# Fitting a helical minibinder to Shewanella FliT

The target is FliT, the flagellar biosynthesis chaperone for FliD, from Shewanella: MDTNLETTNAKIEDLLNQIEQTAAENDDSDKLVLLLLDSIRERQISIDSMINDAVDDTFAPSLSKQLKLTESFSRRASQIMSHRQNLLNLKRTHQRQVKVYQNIDANR

The starting design is a 66-residue minibinder: MSEKEYLRKQQIRFLYYVVRYRLEIRRARRAAAGAGAGGAAAEEEELEFDEALEEELEELEEELAA

In silico complex, binder last:
Amino acid sequence: MDTNLETTNAKIEDLLNQIEQTAAENDDSDKLVLLLLDSIRERQISIDSMINDAVDDTFAPSLSKQLKLTESFSRRASQIMSHRQNLLNLKRTHQRQVKVYQNIDANR
Amino acid sequence: MSEKEYLRKQQIRFLYYVVRYRLEIRRARRAAAGAGAGGAAAEEEELEFDEALEEELEELEEELAA
Repeated sequence: MDTNLETTNAKIEDLLNQIEQTAAENDDSDKLVLLLLDSIRERQISIDSMINDAVDDTFAPSLSKQLKLTESFSRRASQIMSHRQNLLNLKRTHQRQVKVYQNIDANR
Repeated sequence: MSEKEYLRKQQIRFLYYVVRYRLEIRRARRAAAGAGAGGAAAEEEELEFDEALEEELEELEEELAA
């Protein structure tokens, strides 16, 4: 139906793939997330337009398709970004500093 | 809730989550890089951009609550 929506869906899929393959600390990763956000904002506009044009039940399969895609995109993004946040936390020196405090102060 | 309302809300939640994630990561990277990063002008630009993301999050939260 709306080729702009399907083009935007393909862009989001491609960006999620690229983000998944890019290291979290890489500067390109931040640029990819920015492009993803722009594509999600485009998708918001397209979804609002589709909803406003859906005047009867013949649009129900299209609505259901986009709902499933929206949930799939959210789940995938959450998994990738949670994994990357965990990797950043594991590399931070704060974990080493907490252990040092525990060895010095807690042994009193 | 109608399927249209549900789809609209789920799309808003998708956007909200990724905007929030971007803000959180920017803050975490700045905290990790703390020493010796750019001058006050560069930091000011970063904080201004973060404020814009916070404003976007507030707008999205209002839409989700409506």

The site lies along the target's helices, where nonpolar residues such as Leu37, Ile40, Ile47, Leu63, Leu67 and Met81 sit among charged ones, including Asp30, Arg41, Arg43, Asp48 and Arg84. The binder lays its first helix along this surface, while its second helix contributes a salt bridge from Glu56 to target Arg41.

Every structure and outcome here is a computed prediction, not a lab result. Each mutant is built on the best design so far and compared with it.

## Along the binder's first helix

As a variant of the starting design, p.Tyr6Arg + p.Gln11His is predicted to be about as effective a binder. Arg6 rests against target Leu67, as the tyrosine does. His11 keeps the glutamine's hydrogen bond to target Arg43 and loses the one to the Ile40 backbone, but makes contact with target Ile40 and Thr70. Both new side chains seem able to cover much the same jobs as the old ones. The starting design stays.

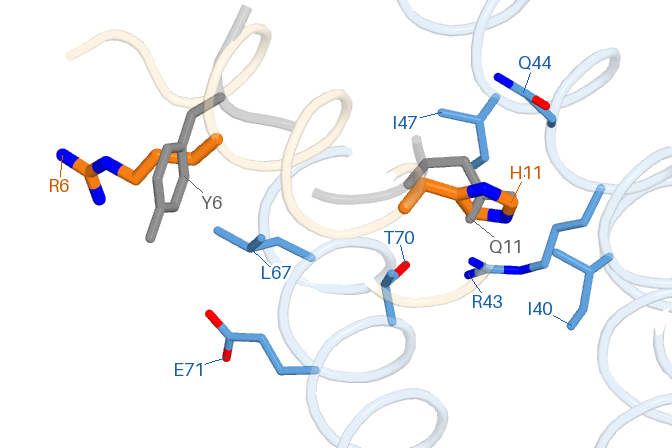
The replacements p.Gln11His + p.Tyr6Arg, with old side chains in gray, new ones in orange and target residues, including Ile40, Arg43 and Leu67, in blue. Here and below, any dashes link polar atoms that lie close in one sampled model; some don't hold up in repeat predictions, and the text doesn't count them.

The binder with p.Glu24Thr + p.Glu56Pro is predicted to underperform the starting design by a wide margin. Glu24 only grazes target Gln85, whereas Glu56 pairs with target Arg41, and neither replacement keeps a steady contact. Binder Arg29 also loses its hydrogen bond to the backbone of target Ala24. Proline removes a salt bridge and may disrupt the second helix, a plausible cause that this pair cannot isolate.

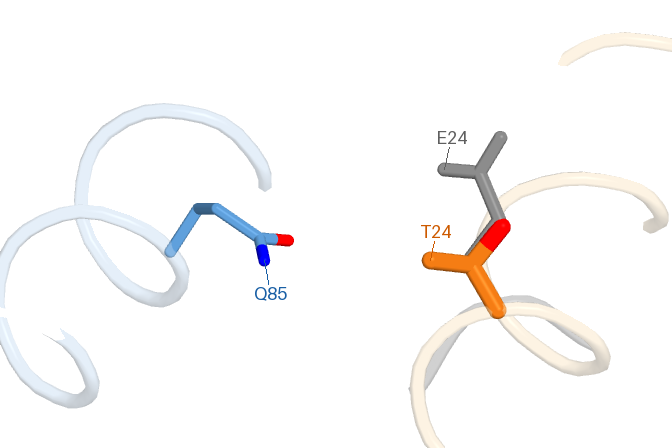
The replacement p.Glu24Thr beside target Gln85.

After p.Lys4Trp + p.Arg8Tyr, predicted affinity for the target is reduced. Near the start of the helix, Lys4 hydrogen-bonds to the backbone of target Ala54, and Arg8 forms a salt bridge with target Asp48. Both links disappear: Trp4 lies against target Ile51, Phe59 and Leu63, and Tyr8 meets target Gln44. The aromatic contacts apparently do not repay what is lost, which includes binder Leu7's contact with target Ile51.

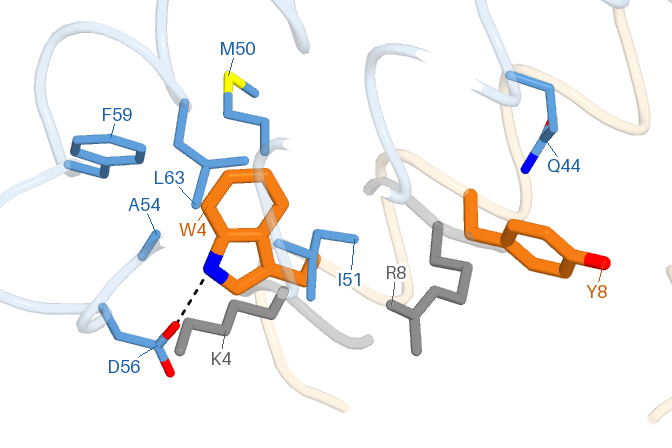
The replacements p.Lys4Trp + p.Arg8Tyr with target Gln44, Ile51, Ala54, Phe59 and Leu63.

It seems from the prediction that p.Tyr21Asp + p.Glu24Asn is favorable to binding. Tyr21 touches target Val33 and Met81. The smaller, negatively charged Asp21 keeps the Met81 contact and forms a salt bridge with target Arg84, while Asn24 stays at the fringe. Nearby, binder Ile25 now meets target Arg84 and Leu88, and binder Arg29 pairs with target Asp27. Better charge matching may explain the gain, though the credit belongs to the pair. Both replacements are carried forward.

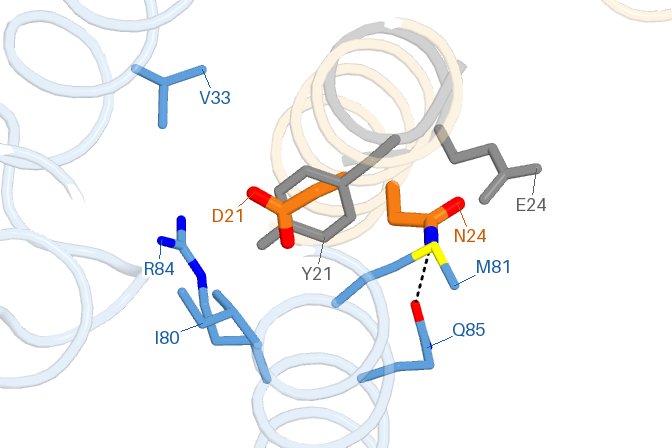
The replacements p.Tyr21Asp + p.Glu24Asn with target Val33, Met81, Arg84 and Gln85.

## The middle of the site and its Ile51 flank

Predicted binding after p.Tyr6Arg + p.Gln11Arg is far worse than that of the best design so far. In that design, Tyr6 touches target Leu67 and hydrogen-bonds to target Glu71, while Gln11 sits against target Gln44 and Ile47. The mutant cannot be placed reliably on the target, so there are no new contacts to read. Since Arg6 is tolerated alongside His11, suspicion falls on Arg11, a long, positive side chain at a position near target Arg43, but that is only an inference.

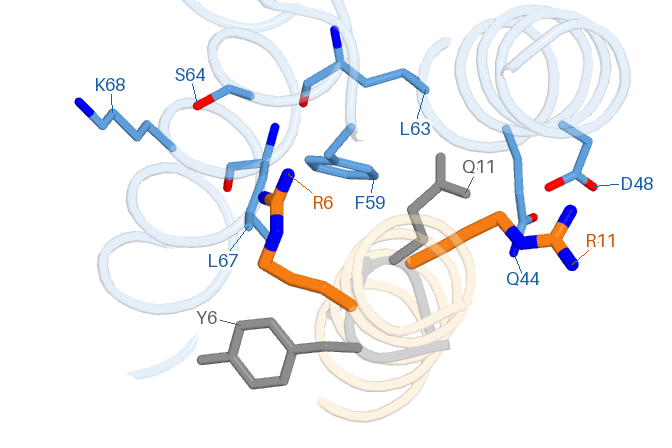
The mutant p.Gln11Arg + p.Tyr6Arg laid onto the earlier design's pose, with target Gln44, Asp48, Leu63 and Leu67.

After p.Phe14Ile + p.Asp21Tyr, the computed affinity is much lower. Phe14 nestles among target Ile12, Ile40, Phe73, Ser74 and Ala77, and the shorter isoleucine no longer reaches Ile12 or Ala77. Restoring Tyr21 removes the salt bridge to target Arg84, and binder Arg22 loses its own to target Asp30. An underfilled pocket and poorer charge pairing could both contribute.

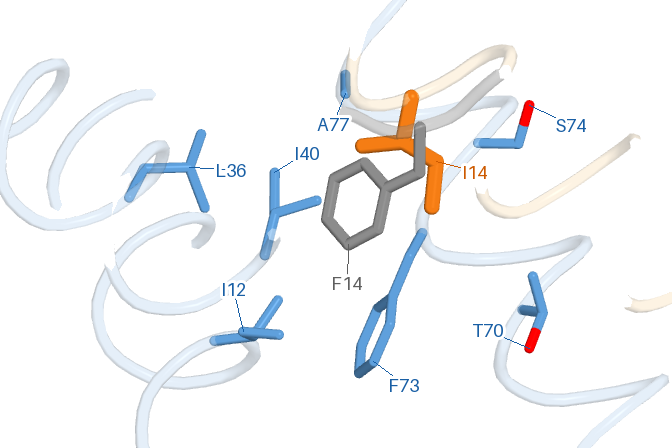
The replacement p.Phe14Ile among target Ile12, Ile40, Phe73, Ser74 and Ala77.

As a variant of the best design so far, p.Glu3Leu + p.Lys4Leu is expected to be a much weaker binder. Glu3 lies against target Phe59, while Leu3 merely brushes target Leu67. Lys4 reaches target Ile51, Phe59 and Ala54, with a hydrogen bond to the last one's backbone, but Leu4 retains only Ile51. Although this patch is largely nonpolar, lysine's long, flexible chain and polar tip may suit it better than a branched leucine.

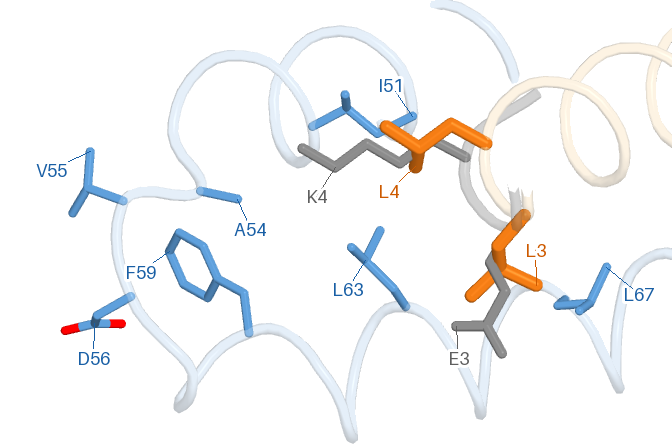
The replacements p.Lys4Leu + p.Glu3Leu with target Ile51, Ala54, Phe59 and Leu67.

## The strip from Asp30 to Ile47 and its neighbors

The binder with p.Leu15Arg + p.Arg22Tyr is predicted to outbind the best design so far by a large margin. Arg15 preserves the leucine's contacts with target Ile40 and Arg41 and adds a hydrogen bond to target Gln44, despite bringing a positive charge close to Arg41. Tyr22 exchanges the arginine's salt bridge with target Asp30 for a hydrogen bond, and covers target Leu34 and Leu37 as well as Val33.

Binder Arg29 takes over the salt bridge to target Asp30, and Phe49 on the binder's second helix meets target Leu34. Each replacement combines nonpolar contact with a hydrogen bond, which plausibly suits this mixed surface, though their separate shares are unknown. Both are carried forward, joining Asp21 and Asn24.

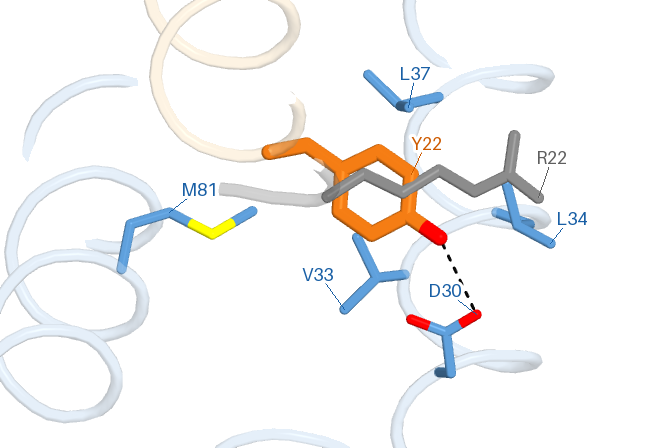
The replacement p.Arg22Tyr with target Asp30, Val33, Leu34 and Leu37.

Placed in this new background, p.Leu7Ala + p.Phe14Ala appears strongly unfavorable to predicted binding. Leu7 fits among target Ile47, Leu63, Gln66 and Leu67, and Phe14 among target Ile40, Thr70, Phe73 and Ser74. Neither alanine holds a lasting contact. The binder shifts, and its Gln11 loses the hydrogen bond to the backbone of target Ile40. Together, the two large nonpolar side chains look like anchors that methyl groups cannot replace.

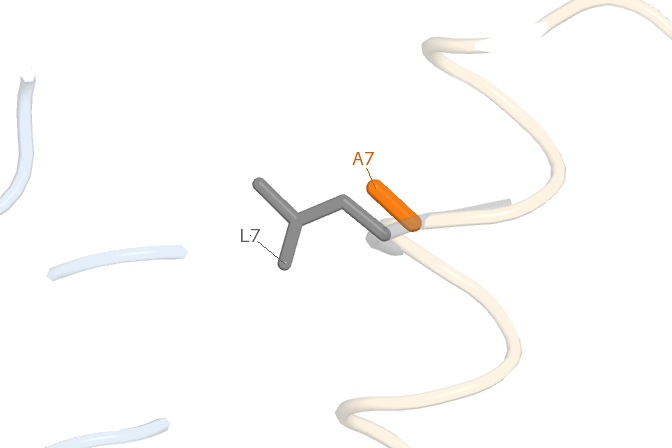
The replacement p.Leu7Ala, with the old binder laid onto the new pose and no target residue near enough to draw.

Modelled binding after p.Arg15Lys + p.Ile25Leu is far worse than that of the best design so far. Lys15 keeps the positive charge and the contact with target Ile40, but loses target Arg41 and the hydrogen bond to target Gln44. Leu25 retains the isoleucine's contacts with target Met81 and Arg84 and adds Leu88. The losses point toward arginine's broad, hydrogen-bonding tip mattering more than its charge, although the altered branching at binder position 25 could also cost something.

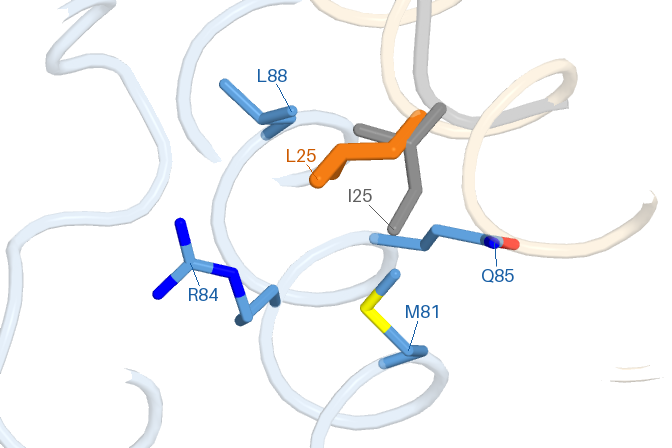
The replacement p.Ile25Leu with target Met81, Arg84, Gln85 and Leu88.

## The rims at Asp48 and Met81

With p.Arg8Leu + p.Asp21Glu, the expected affinity is lower. Arg8 now only skims target Asp48 and Ile51, and Leu8 settles against target Ile47. Glu21 touches target Met81, just as Asp21 does, the latter no longer showing a salt bridge in this background. Elsewhere, binder Gln10 leaves target Leu67, and binder Arg29 approaches the like charge of target Arg84. The contacts at the replaced positions do not explain the decline.

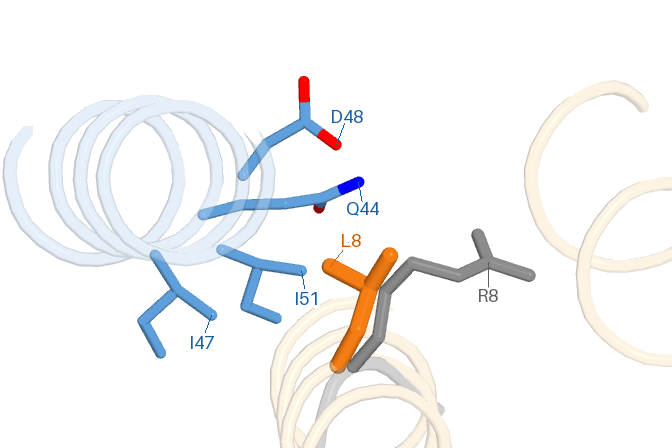
The replacement p.Arg8Leu with target Gln44, Ile47, Asp48 and Ile51.

The mutant p.Arg8Asp + p.Gln11Glu is predicted to be a far weaker binder than the best design so far. Asp8 puts a negative charge beside target Asp48. Glu11 gains a salt bridge with target Arg43 and a hydrogen bond to target Thr70, but lacks the amide with which glutamine donates a hydrogen bond to the target's Ile40 backbone. Binder Tyr22 also loses target Leu34 and Leu37. Repulsion and lost contacts probably outweigh the new salt bridge.

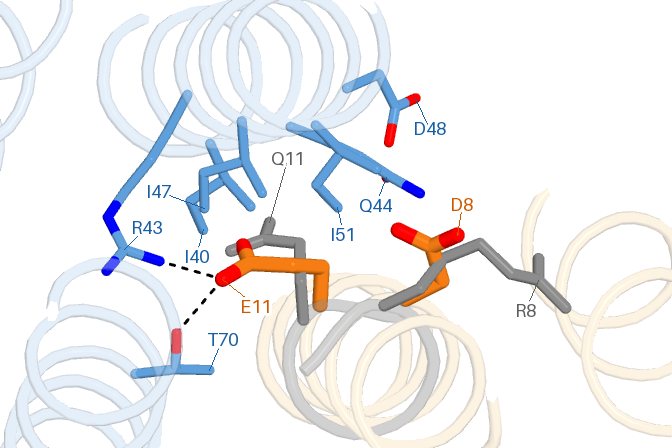
The replacements p.Gln11Glu + p.Arg8Asp with target Ile40, Arg43, Asp48 and Thr70.

## Around Leu63 and across to Leu34

The binder with p.Leu7Arg + p.Arg8Asn is computed to fall far short of the best design so far. Arg7 stays against target Leu63 and Leu67 and hydrogen-bonds to the Leu63 backbone, but gives up the leucine's contacts with target Ile47 and Gln66. Asn8, like the arginine before it, hardly engages the target. A likely reading is that a charged side chain fits poorly in the mostly nonpolar space that leucine fills.

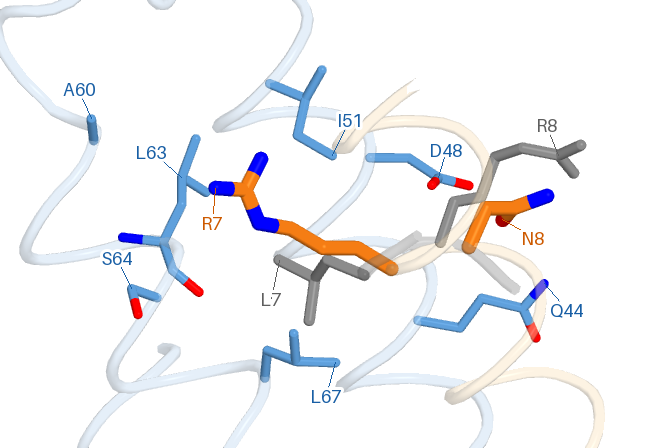
The replacements p.Leu7Arg + p.Arg8Asn with target Gln44, Asp48, Leu63 and Leu67.

Predicted affinity after p.Glu3Gln + p.Asp21Pro is sharply reduced. Gln3 makes firmer contact with target Leu63 than Glu3 does, and Pro21 keeps target Met81 while adding Gln85. However, the binder shifts, separating its Lys4 from target Leu63 and its Gln11 from target Ile47. Proline cannot donate a backbone hydrogen bond, so it may distort the helix that carries most of the interface.

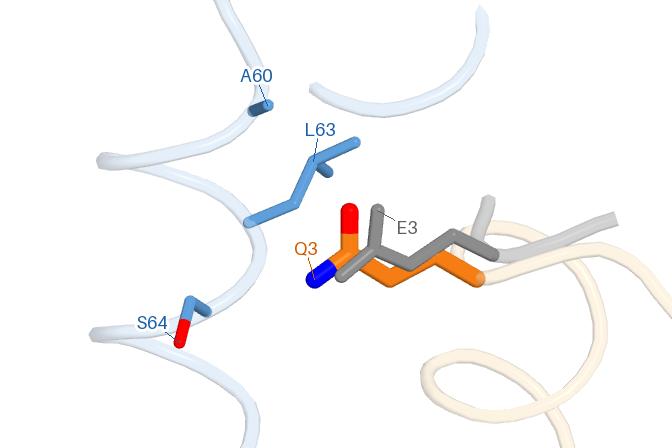
The replacement p.Glu3Gln with target Ala60, Leu63 and Ser64.

In the prediction, p.Tyr22Gln + p.Ala32Leu seems highly unfavorable to binding. The binder adopts a different pose altogether. Gln22 lies against target Leu67, away from the tyrosine's patch around target Asp30 and Leu34. Where Ala32 just brushes target Arg92 and Gln95, Leu32 meets a group that includes target Ala54, Phe59 and Leu63. Losing the ring may loosen the original arrangement, or the added leucine may favor a competing one.

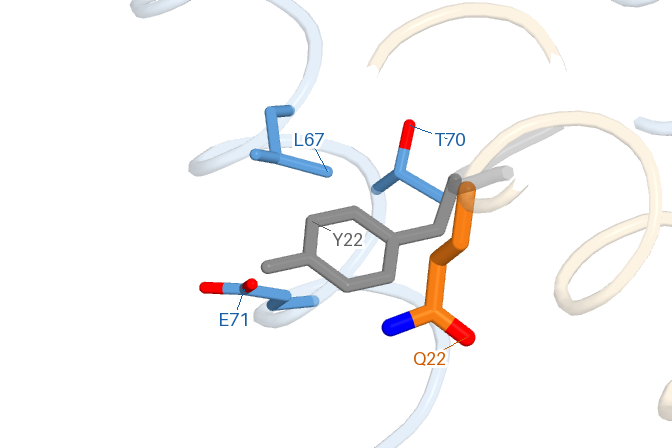
The replacement p.Tyr22Gln, with the old binder laid onto the new pose, near target Leu67, Thr70 and Glu71.

Binding after p.Lys4Trp + p.Phe49Arg is expected to be much worse than that of the best design so far. Trp4 keeps the lysine's contacts with target Ile51 and Leu63 and trades target Ala54 for Met50 and Phe59. Arg49 still touches target Leu34, but brings a charge where phenylalanine offers a nonpolar ring. Binder Arg8 regains its salt bridge to target Asp48, yet binder Gln10, Phe14 and Tyr22 lose target Leu67, Thr70 and Leu37, respectively. Either replacement could be unsettling the fit along the helix.

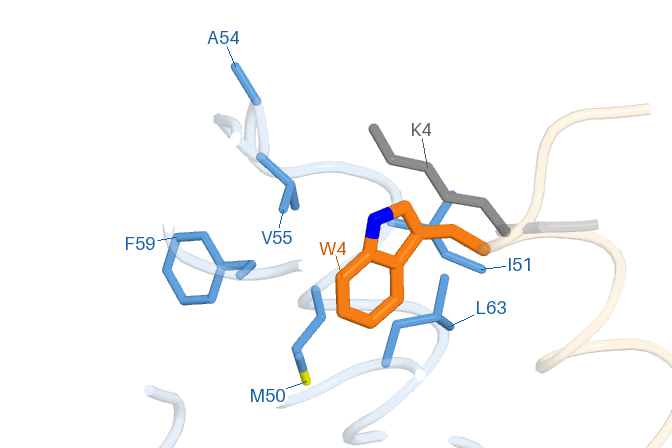
The replacement p.Lys4Trp with target Met50, Ile51, Ala54, Phe59 and Leu63.

## The whole interface

The best design overall carries p.Leu15Arg + p.Tyr21Asp + p.Arg22Tyr + p.Glu24Asn and is predicted to bind far better than the start: MSEKEYLRKQQIRFRYYVVRDYLNIRRARRAAAGAGAGGAAAEEEELEFDEALEEELEELEEELAA

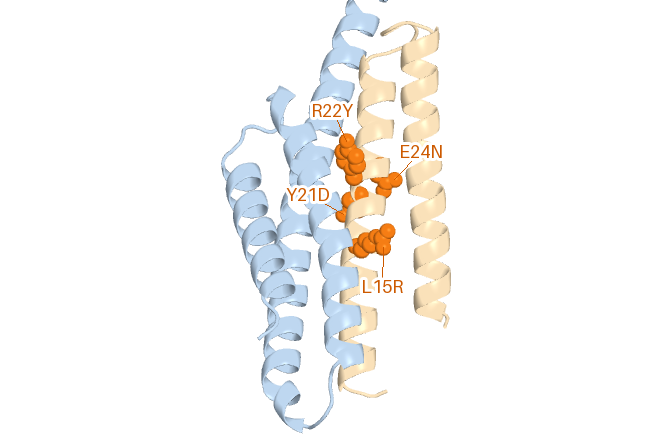
The final complex, with the target in pale blue, the binder in pale orange and the side chains that differ from the start as orange spheres.

Because every mutant pairs two replacements, preferences at single positions remain inferences. The predictions favor an unbroken helix with large nonpolar anchors: Leu7 between target Ile47, Leu63 and Leu67, and Phe14 against target Ile40 and Phe73. Beside them, they favor specific hydrogen bonds, from a neutral Gln11 to target Arg43 and the Ile40 backbone, and from Arg15 to target Gln44. Histidine appears tolerable at binder position 11, at least in the starting design.

Farther along, they favor Tyr22, which hydrogen-bonds to target Asp30 while covering target Val33, Leu34 and Leu37, and a short Asp21 beside target Met81. Support comes from binder Lys4 near target Ile51, binder Ile25 and Phe49 against target Met81 and Leu34, respectively, and salt bridges from binder Arg29 and Glu56 to target Asp30 and Arg41.

The predictions disfavor designs that shrink the anchors, put proline in either helix, or place a charge at binder position 7 or 11. The same goes for an acid facing target Asp48, and for leucine or tryptophan in place of binder Lys4. On this surface, an extra local contact seems to be worth little when it disturbs the fit of the rest of the helix.